Substitutions in a minibinder against a DUF6950 protein

The target is a DUF6950 domain-containing protein from Sphingomonadaceae.

Target sequence: MARLLTPAAACSSDAVAHELRHWSTLPFVDGETDCGLSVIAYVERVSGRVLTPRPRYAGKLGGQRFLKRRGGFVAFGDWALGQLGCARCAQPVRGDVGLVDLPGSGLTASLCLGMTAMSDQPWWAARAHFEVMVTAQVPVAAWRVEGDVQCLKP

Starting binder sequence: MSEEEEREFRRIFVEALLEFFDELENAKSKEEKKEAFEKFRKELKESGHKKLVRYFKKLYLSYLNQ

The two are predicted to dock like this:
Amino acid sequence: MARLLTPAAACSSDAVAHELRHWSTLPFVDGETDCGLSVIAYVERVSGRVLTPRPRYAGKLGGQRFLKRRGGFVAFGDWALGQLGCARCAQPVRGDVGLVDLPGSGLTASLCLGMTAMSDQPWWAARAHFEVMVTAQVPVAAWRVEGDVQCLKP
Amino acid sequence: MSEEEEREFRRIFVEALLEFFDELENAKSKEEKKEAFEKFRKELKESGHKKLVRYFKKLYLSYLNQ
């Protein structure tokens, strides 16, 4: 309860479920609501921290150049998520974030949904242009998200 | 698709996925897990998420073979 963003909020669903519903309402816009910035926004909301300076780029190619200048997506993740208080982790759990390698998309920032009976690997959800993508796999990198992941108003 | 249709497409998937994971967590038998999976597949098929229908079918068949 101490980490809830609104005084009226009560835990009956978690931050992961709320974030997926939020993603379902948003258009995909490179440089605003793409896979990386959506994951950063989620971490900002849960942690109460703000990434500074904000990444600035336009379009898909601008985002690719931005990441290349930062030494790649993993290195950018270490910088951005480190500033937001997230350390690399080896065994991600529901509410953590990571980078997964998706066919056709390459490295994609993703939200960990946790484990199910149908896979021995954690599940990941990512924003894509027209849909939310889901896969179970070993991530290329993962970070532990600290904060109130488990308590959100229904 | 229009922006409104795209939002509805994503919304249907997200709600189906969340329900499926909840049903899997609460299932007490393989039969209940099978029922949850078939419900999820039907919802994905009816909503036009055909790549995900194939993906989850593969996962389910792999699960049955363990």

Every structure described here, and every gain, loss or absence of change, comes from computation rather than measurement.

Variant 1 combines E6V and F13I in the binder's first helix with Y55H in its third, and predicted affinity decreases. Val6 keeps the contact with target Phe130, but Ile13 only grazes the target's Val132 and Val134 patch, which Phe13 covers. His55 retains a hydrogen bond to target Thr135 while losing the tyrosine's packing against Trp123. Reduced hydrophobic contact may explain the decline.

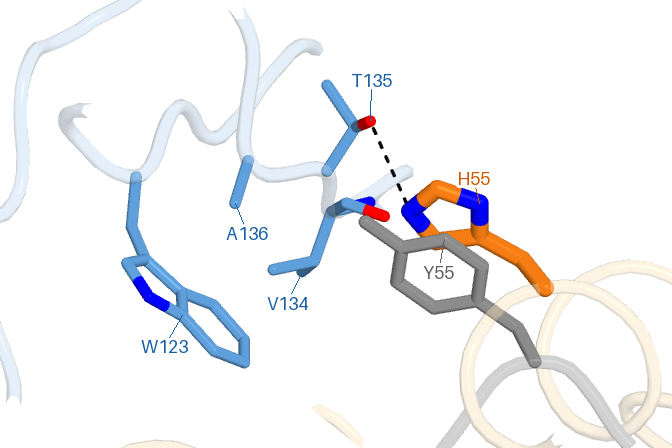
Y55H beside target Trp123, Val134, Thr135 and Ala136, with the old side chain gray, the new one orange and target residues blue. Each close-up shows one of several predicted models, with close polar atoms joined by dashes; some don't hold up in repeat predictions, and the text doesn't count them.

Variant 2 makes V14M, L18F and the C-terminal Q66F in the starting design. Predicted affinity falls sharply. Originally, binder Val14 and Leu18 lie against the target helix bearing Ala17, Leu20, Arg21 and Ser24. Larger side chains may crowd this surface, but the variant cannot be placed reliably enough to tell.

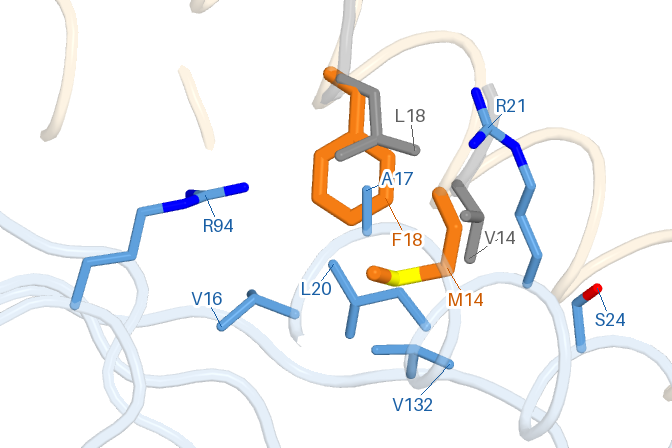
V14M and L18F, overlaid on the earlier pose, near target Ala17, Leu20, Arg21 and Ser24.

With R11Q, F13N and L17N in the first helix, variant 3 is predicted to diminish binding. Gln11 settles against target Ser24, and Asn13 trades aromatic packing for a hydrogen bond to the backbone of target Val132. Asn17, however, puts a polar amide where leucine borders the target's Leu113 and Val134, plausibly a poor match for that nonpolar surface.

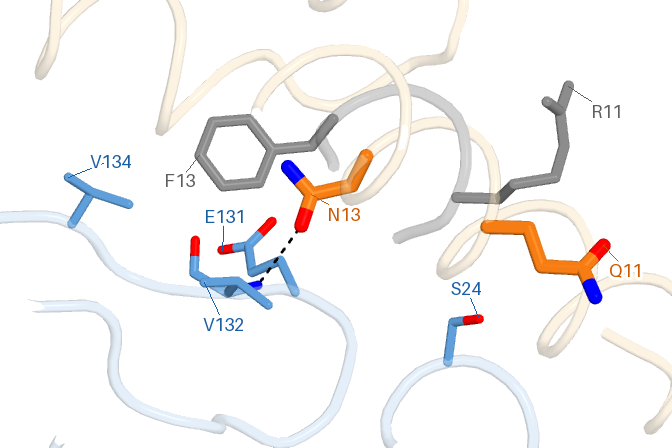
F13N and R11Q with target Ser24, Glu131, Val132 and Val134.

Variant 4 carries F13N, K33M and S62R, one in each helix, and predicted affinity increases. Asn13 again bonds to the backbone of target Val132, a strand residue whose polar main chain suits an amide. Met33 rests on target Ala117, which lysine scarcely reaches, while Arg62 finds no stable partner. The contributions cannot be separated, and all three substitutions are carried forward in the best design so far.

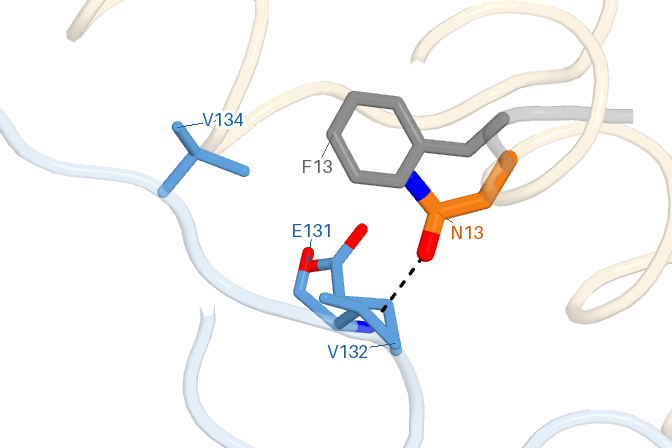
F13N beside target Glu131, Val132 and Val134.

In variant 5, V14M is paired with Y63M in the third helix, and the modelled interface deteriorates markedly. Met14 loses valine's contacts with target Arg21 and Ser24 and reaches toward Val132 and Val134, while Met63 stays near target Met118. The binder shifts, and its Arg10 loses a hydrogen bond to target Ser24. Together with variant 2, this suggests little room at position 14.

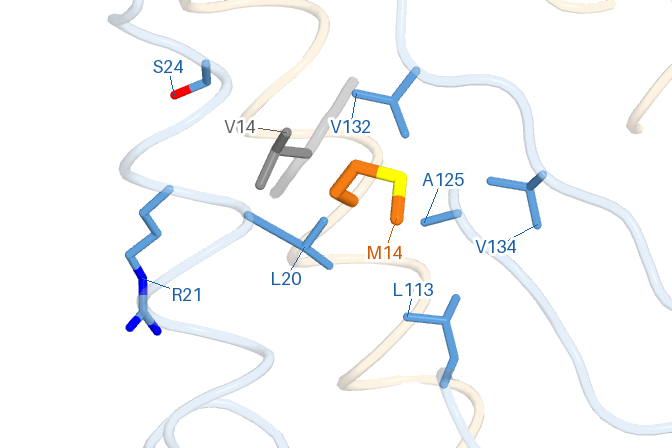
V14M among target Leu20, Arg21, Ser24, Val132 and Val134.

Variant 6 introduces E15Q and L24Y in the first helix and L59V in the third. The predicted effect is negative. Neutral Gln15 cannot keep the salt bridge to target Arg21, Tyr24 loses leucine's contacts with target Thr116 and Met118, and Val59 meets target Val134 instead of Trp123. The binder also moves, so no single loss can be blamed.

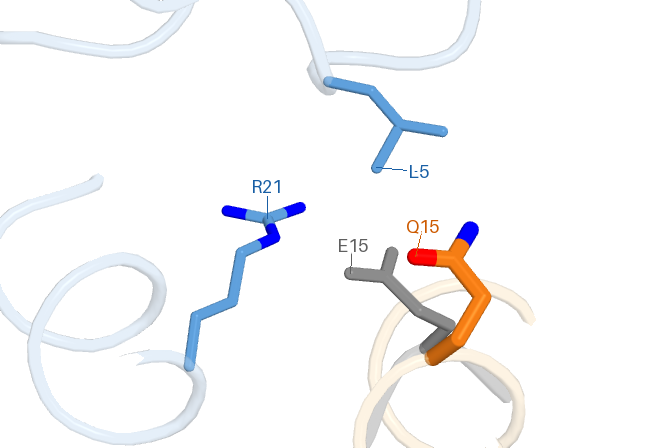
E15Q with target Leu5 and Arg21.

For variant 7, R10I with Y55K, predicted affinity decreases steeply. In the best design so far, binder Arg10 hydrogen-bonds from the first helix to the target backbone at Ser24 and Leu26, and binder Tyr55 bonds to target Thr135 and Ala136. An isoleucine side chain cannot make such bonds, and lysine lacks the ring. Two anchors may be lost, although no dependable bound structure emerges.

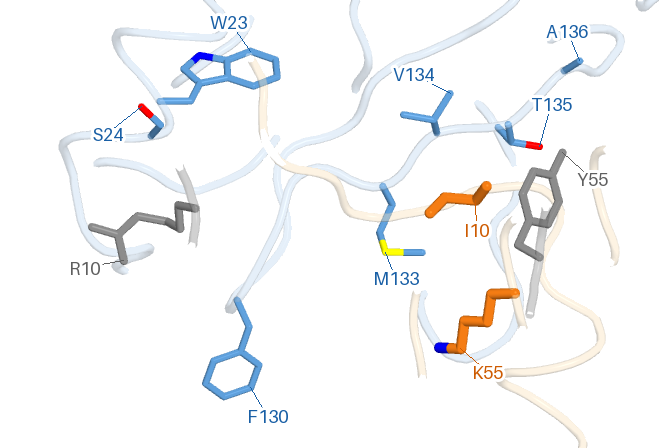
R10I and Y55K, overlaid on the earlier pose, near target Ser24, Phe130, Thr135 and Ala136.

Variant 8, with L24I, K51R and Y63F, leaves predicted affinity essentially unchanged. Ile24 preserves the packing against target Thr116 and Met118. In the third helix, Arg51 gains a hydrogen bond to the backbone of target Pro103, while Phe63 keeps target Met118 but loses Ser119. These conservative substitutions appear tolerated as a group, but are not retained.

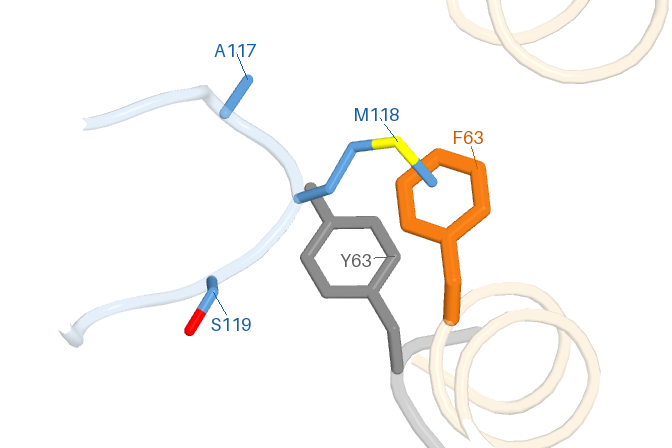
Y63F beside target Ala117, Met118 and Ser119.

Variant 9 contains L17Q, K50P and Y63V, and is predicted to diminish binding greatly. Gln17 bonds to the backbone of target Val132 but gives up leucine's contact with Leu113. Val63 meets target Trp123 as the binder shifts. Position 50 has no lasting target contact, yet proline lacks the backbone NH used in helical hydrogen bonding and could distort the third helix.

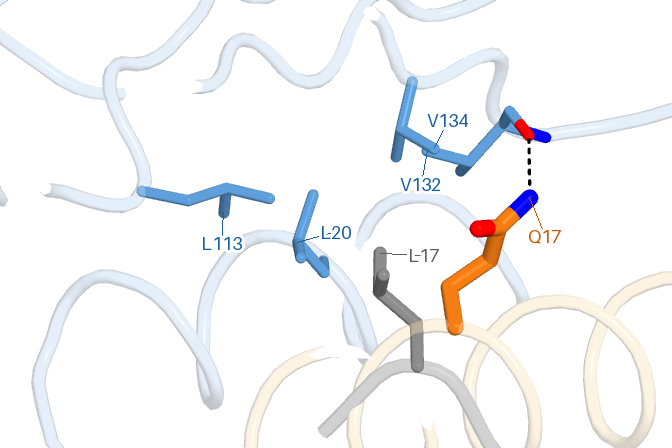
L17Q among target Leu20, Leu113, Val132 and Val134.

The predicted effect of F9M, L17M and Y63I in variant 10 is roughly neutral. In the first helix, Met9 loses phenylalanine's contact with target Phe130, whereas flexible, nonpolar Met17 spreads across target Leu20, Ala125, Val132 and Val134. The binder repositions, with Ile63 against target Trp123. Gains and losses may cancel, and the best design so far stands.

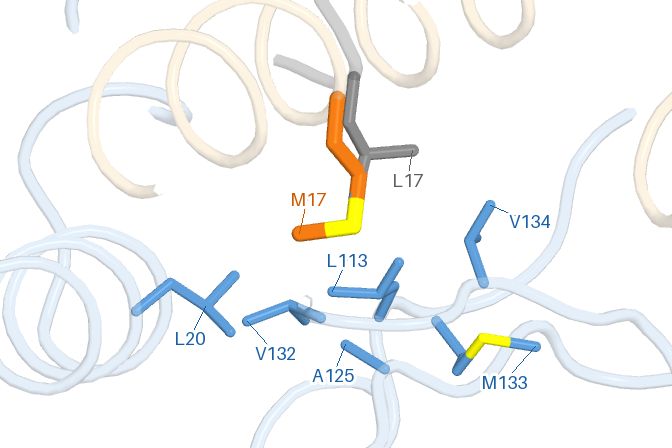
L17M among target Leu20, Leu113, Ala125, Val132 and Val134.

Variant 11 pairs R10L with Y63K, and predicted affinity falls substantially. Leu10 touches target Ser24, Phe130 and Glu131, but arginine's hydrogen bonds to the backbone are gone. Lys63 largely abandons the target's Met118 and Ser119 loop. Either change could be costly, though variant 7 also points toward a need for Arg10.

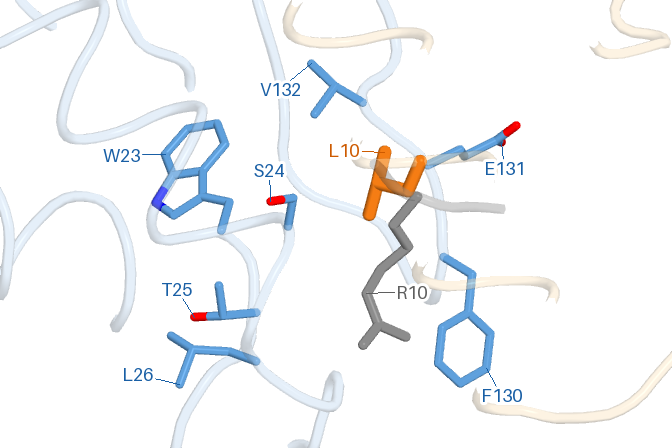
R10L with target Ser24, Leu26, Phe130 and Glu131.

With L18D, Y55H and L59E in variant 12, the modelled interface deteriorates severely. Asp18 forms a salt bridge with target Arg21 but loses leucine's packing against Ala17. His55 lacks the tyrosine's hydrogen bonds, and Glu59 sets a charge against target Trp123. The cost of removing water from these carboxylates may outweigh the new ion pair.

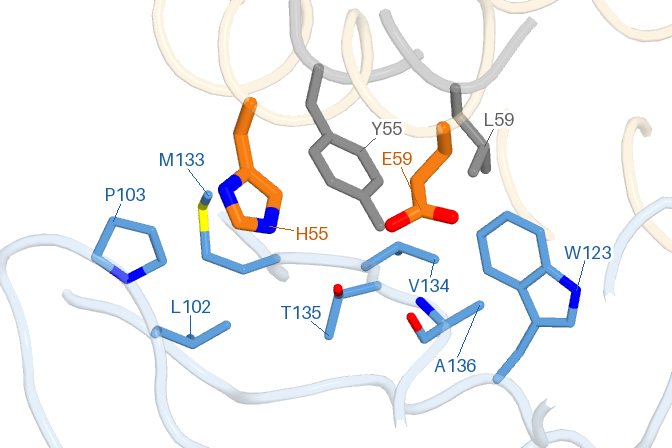
Y55H and L59E near target Pro103, Trp123, Met133 and Thr135.

Variant 13 makes L24E, F56L and Y63F, and the predicted effect is strongly negative. Glu24 adds a hydrogen bond to target Thr116, but brings charge beside Met118. In the third helix, Leu56 loses phenylalanine's contacts with target Trp123 and Val134, and the binder shifts. Since Y63F is tolerated in variant 8, the other two substitutions are the likelier causes.

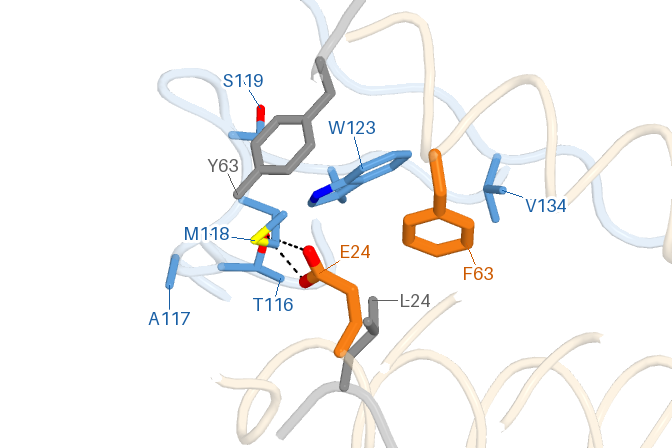
L24E and Y63F near target Thr116, Met118, Ser119 and Trp123.

Variant 14 combines E25K in the first helix, S47A in the second and K51R in the third. Predicted affinity rises. Lys25 brushes the target loop from Met115 to Ala117, Ala47 makes no lasting contact, and Arg51 only skims target Phe130 and Glu131. These faint contacts do not explain the gain, although binder Phe20 also newly meets target Trp123. All three substitutions join the best design so far.

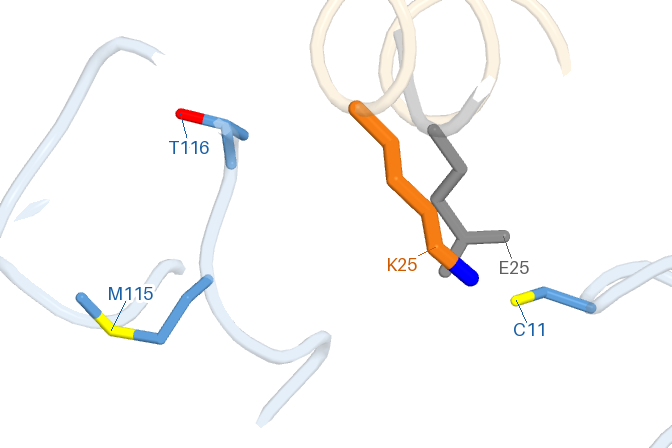
E25K beside target Cys11, Met115 and Thr116.

In variant 15, R10N and E15Y are predicted to diminish binding drastically. Asparagine is polar but probably too short to reproduce arginine's bonds to target Ser24 and Leu26, and tyrosine cannot form glutamate's salt bridge with target Arg21. The variant's placement is uncertain, so this reading rests on the earlier contacts.

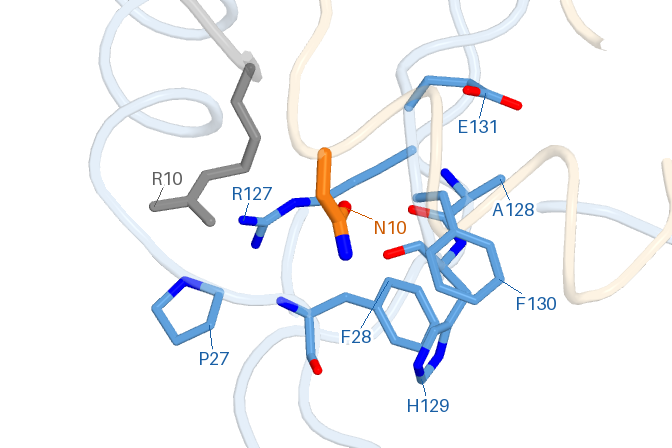
R10N, overlaid on the earlier pose, near target Pro27, Arg127, His129 and Phe130.

Variant 16 introduces L44V in the second helix together with Y63V, and the modelled interface improves. Position 44 has no lasting target contact with either side chain. Val63 keeps the packing against target Trp123 but gives up a hydrogen bond to Thr116, while binder Gln66 gains one to target Gln121. The smaller residue may let the helix end settle differently, though an internal effect of Val44 is also possible. Both are retained, and the result suggests that L17Q or K50P accounts for the decline in variant 9.

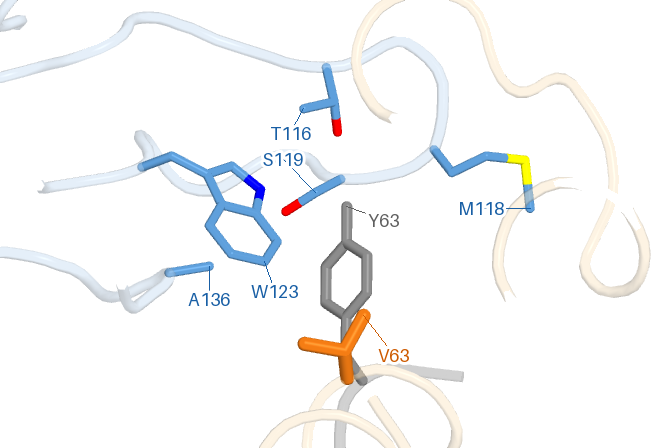
Y63V among target Thr116, Met118, Ser119, Trp123 and Ala136.

Variant 16 is the best design overall, with predicted affinity far above that of the start. It carries F13N, E25K, K33M, L44V, S47A, K51R, S62R and Y63V.

Final binder sequence: MSEEEEREFRRINVEALLEFFDELKNAKSKEEMKEAFEKFRKEVKEAGHKRLVRYFKKLYLRVLNQ

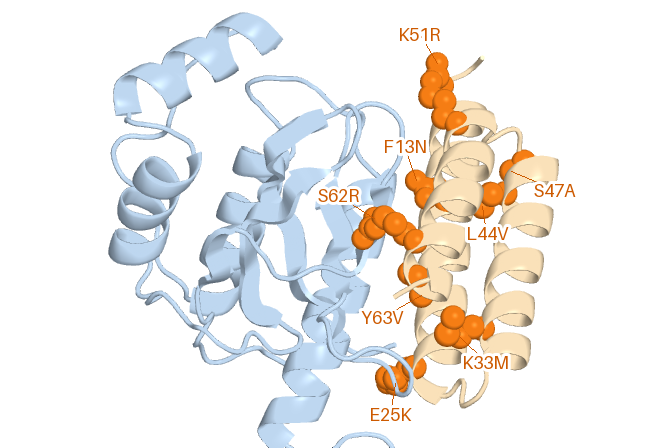
The final complex, with the target pale blue, the binder pale orange and side chains that differ from the start as orange spheres.

The predictions favor a binder whose first and third helices present a hydrophobic face bordered by specific polar contacts, although no variant tests a position alone. Compact Val14 and Leu18 fit the target helix around Leu20 and Arg21. Nonpolar binder residues Leu17, Phe20, Phe21, Leu24, Phe56 and Leu59 cover the target's Leu113, Thr116, Trp123 and Val134. Valine can serve at binder position 63, and tyrosine is favored at 55, alongside the target strand.

At the border, the favored design uses Arg10 to bond to the target backbone at Ser24 and Leu26, Asn13 to do so at Val132, and Glu15 to pair with target Arg21. Binder His49, Arg62 and Gln66 add hydrogen bonds to target Glu131, Thr135 and Gln121, respectively. The predictions argue against replacing binder Arg10, Glu15 or Tyr55, enlarging Val14, shrinking Phe56, placing proline in the third helix, or introducing amides at 17 or acids at 18, 24 and 59, even where a new hydrogen bond or salt bridge results.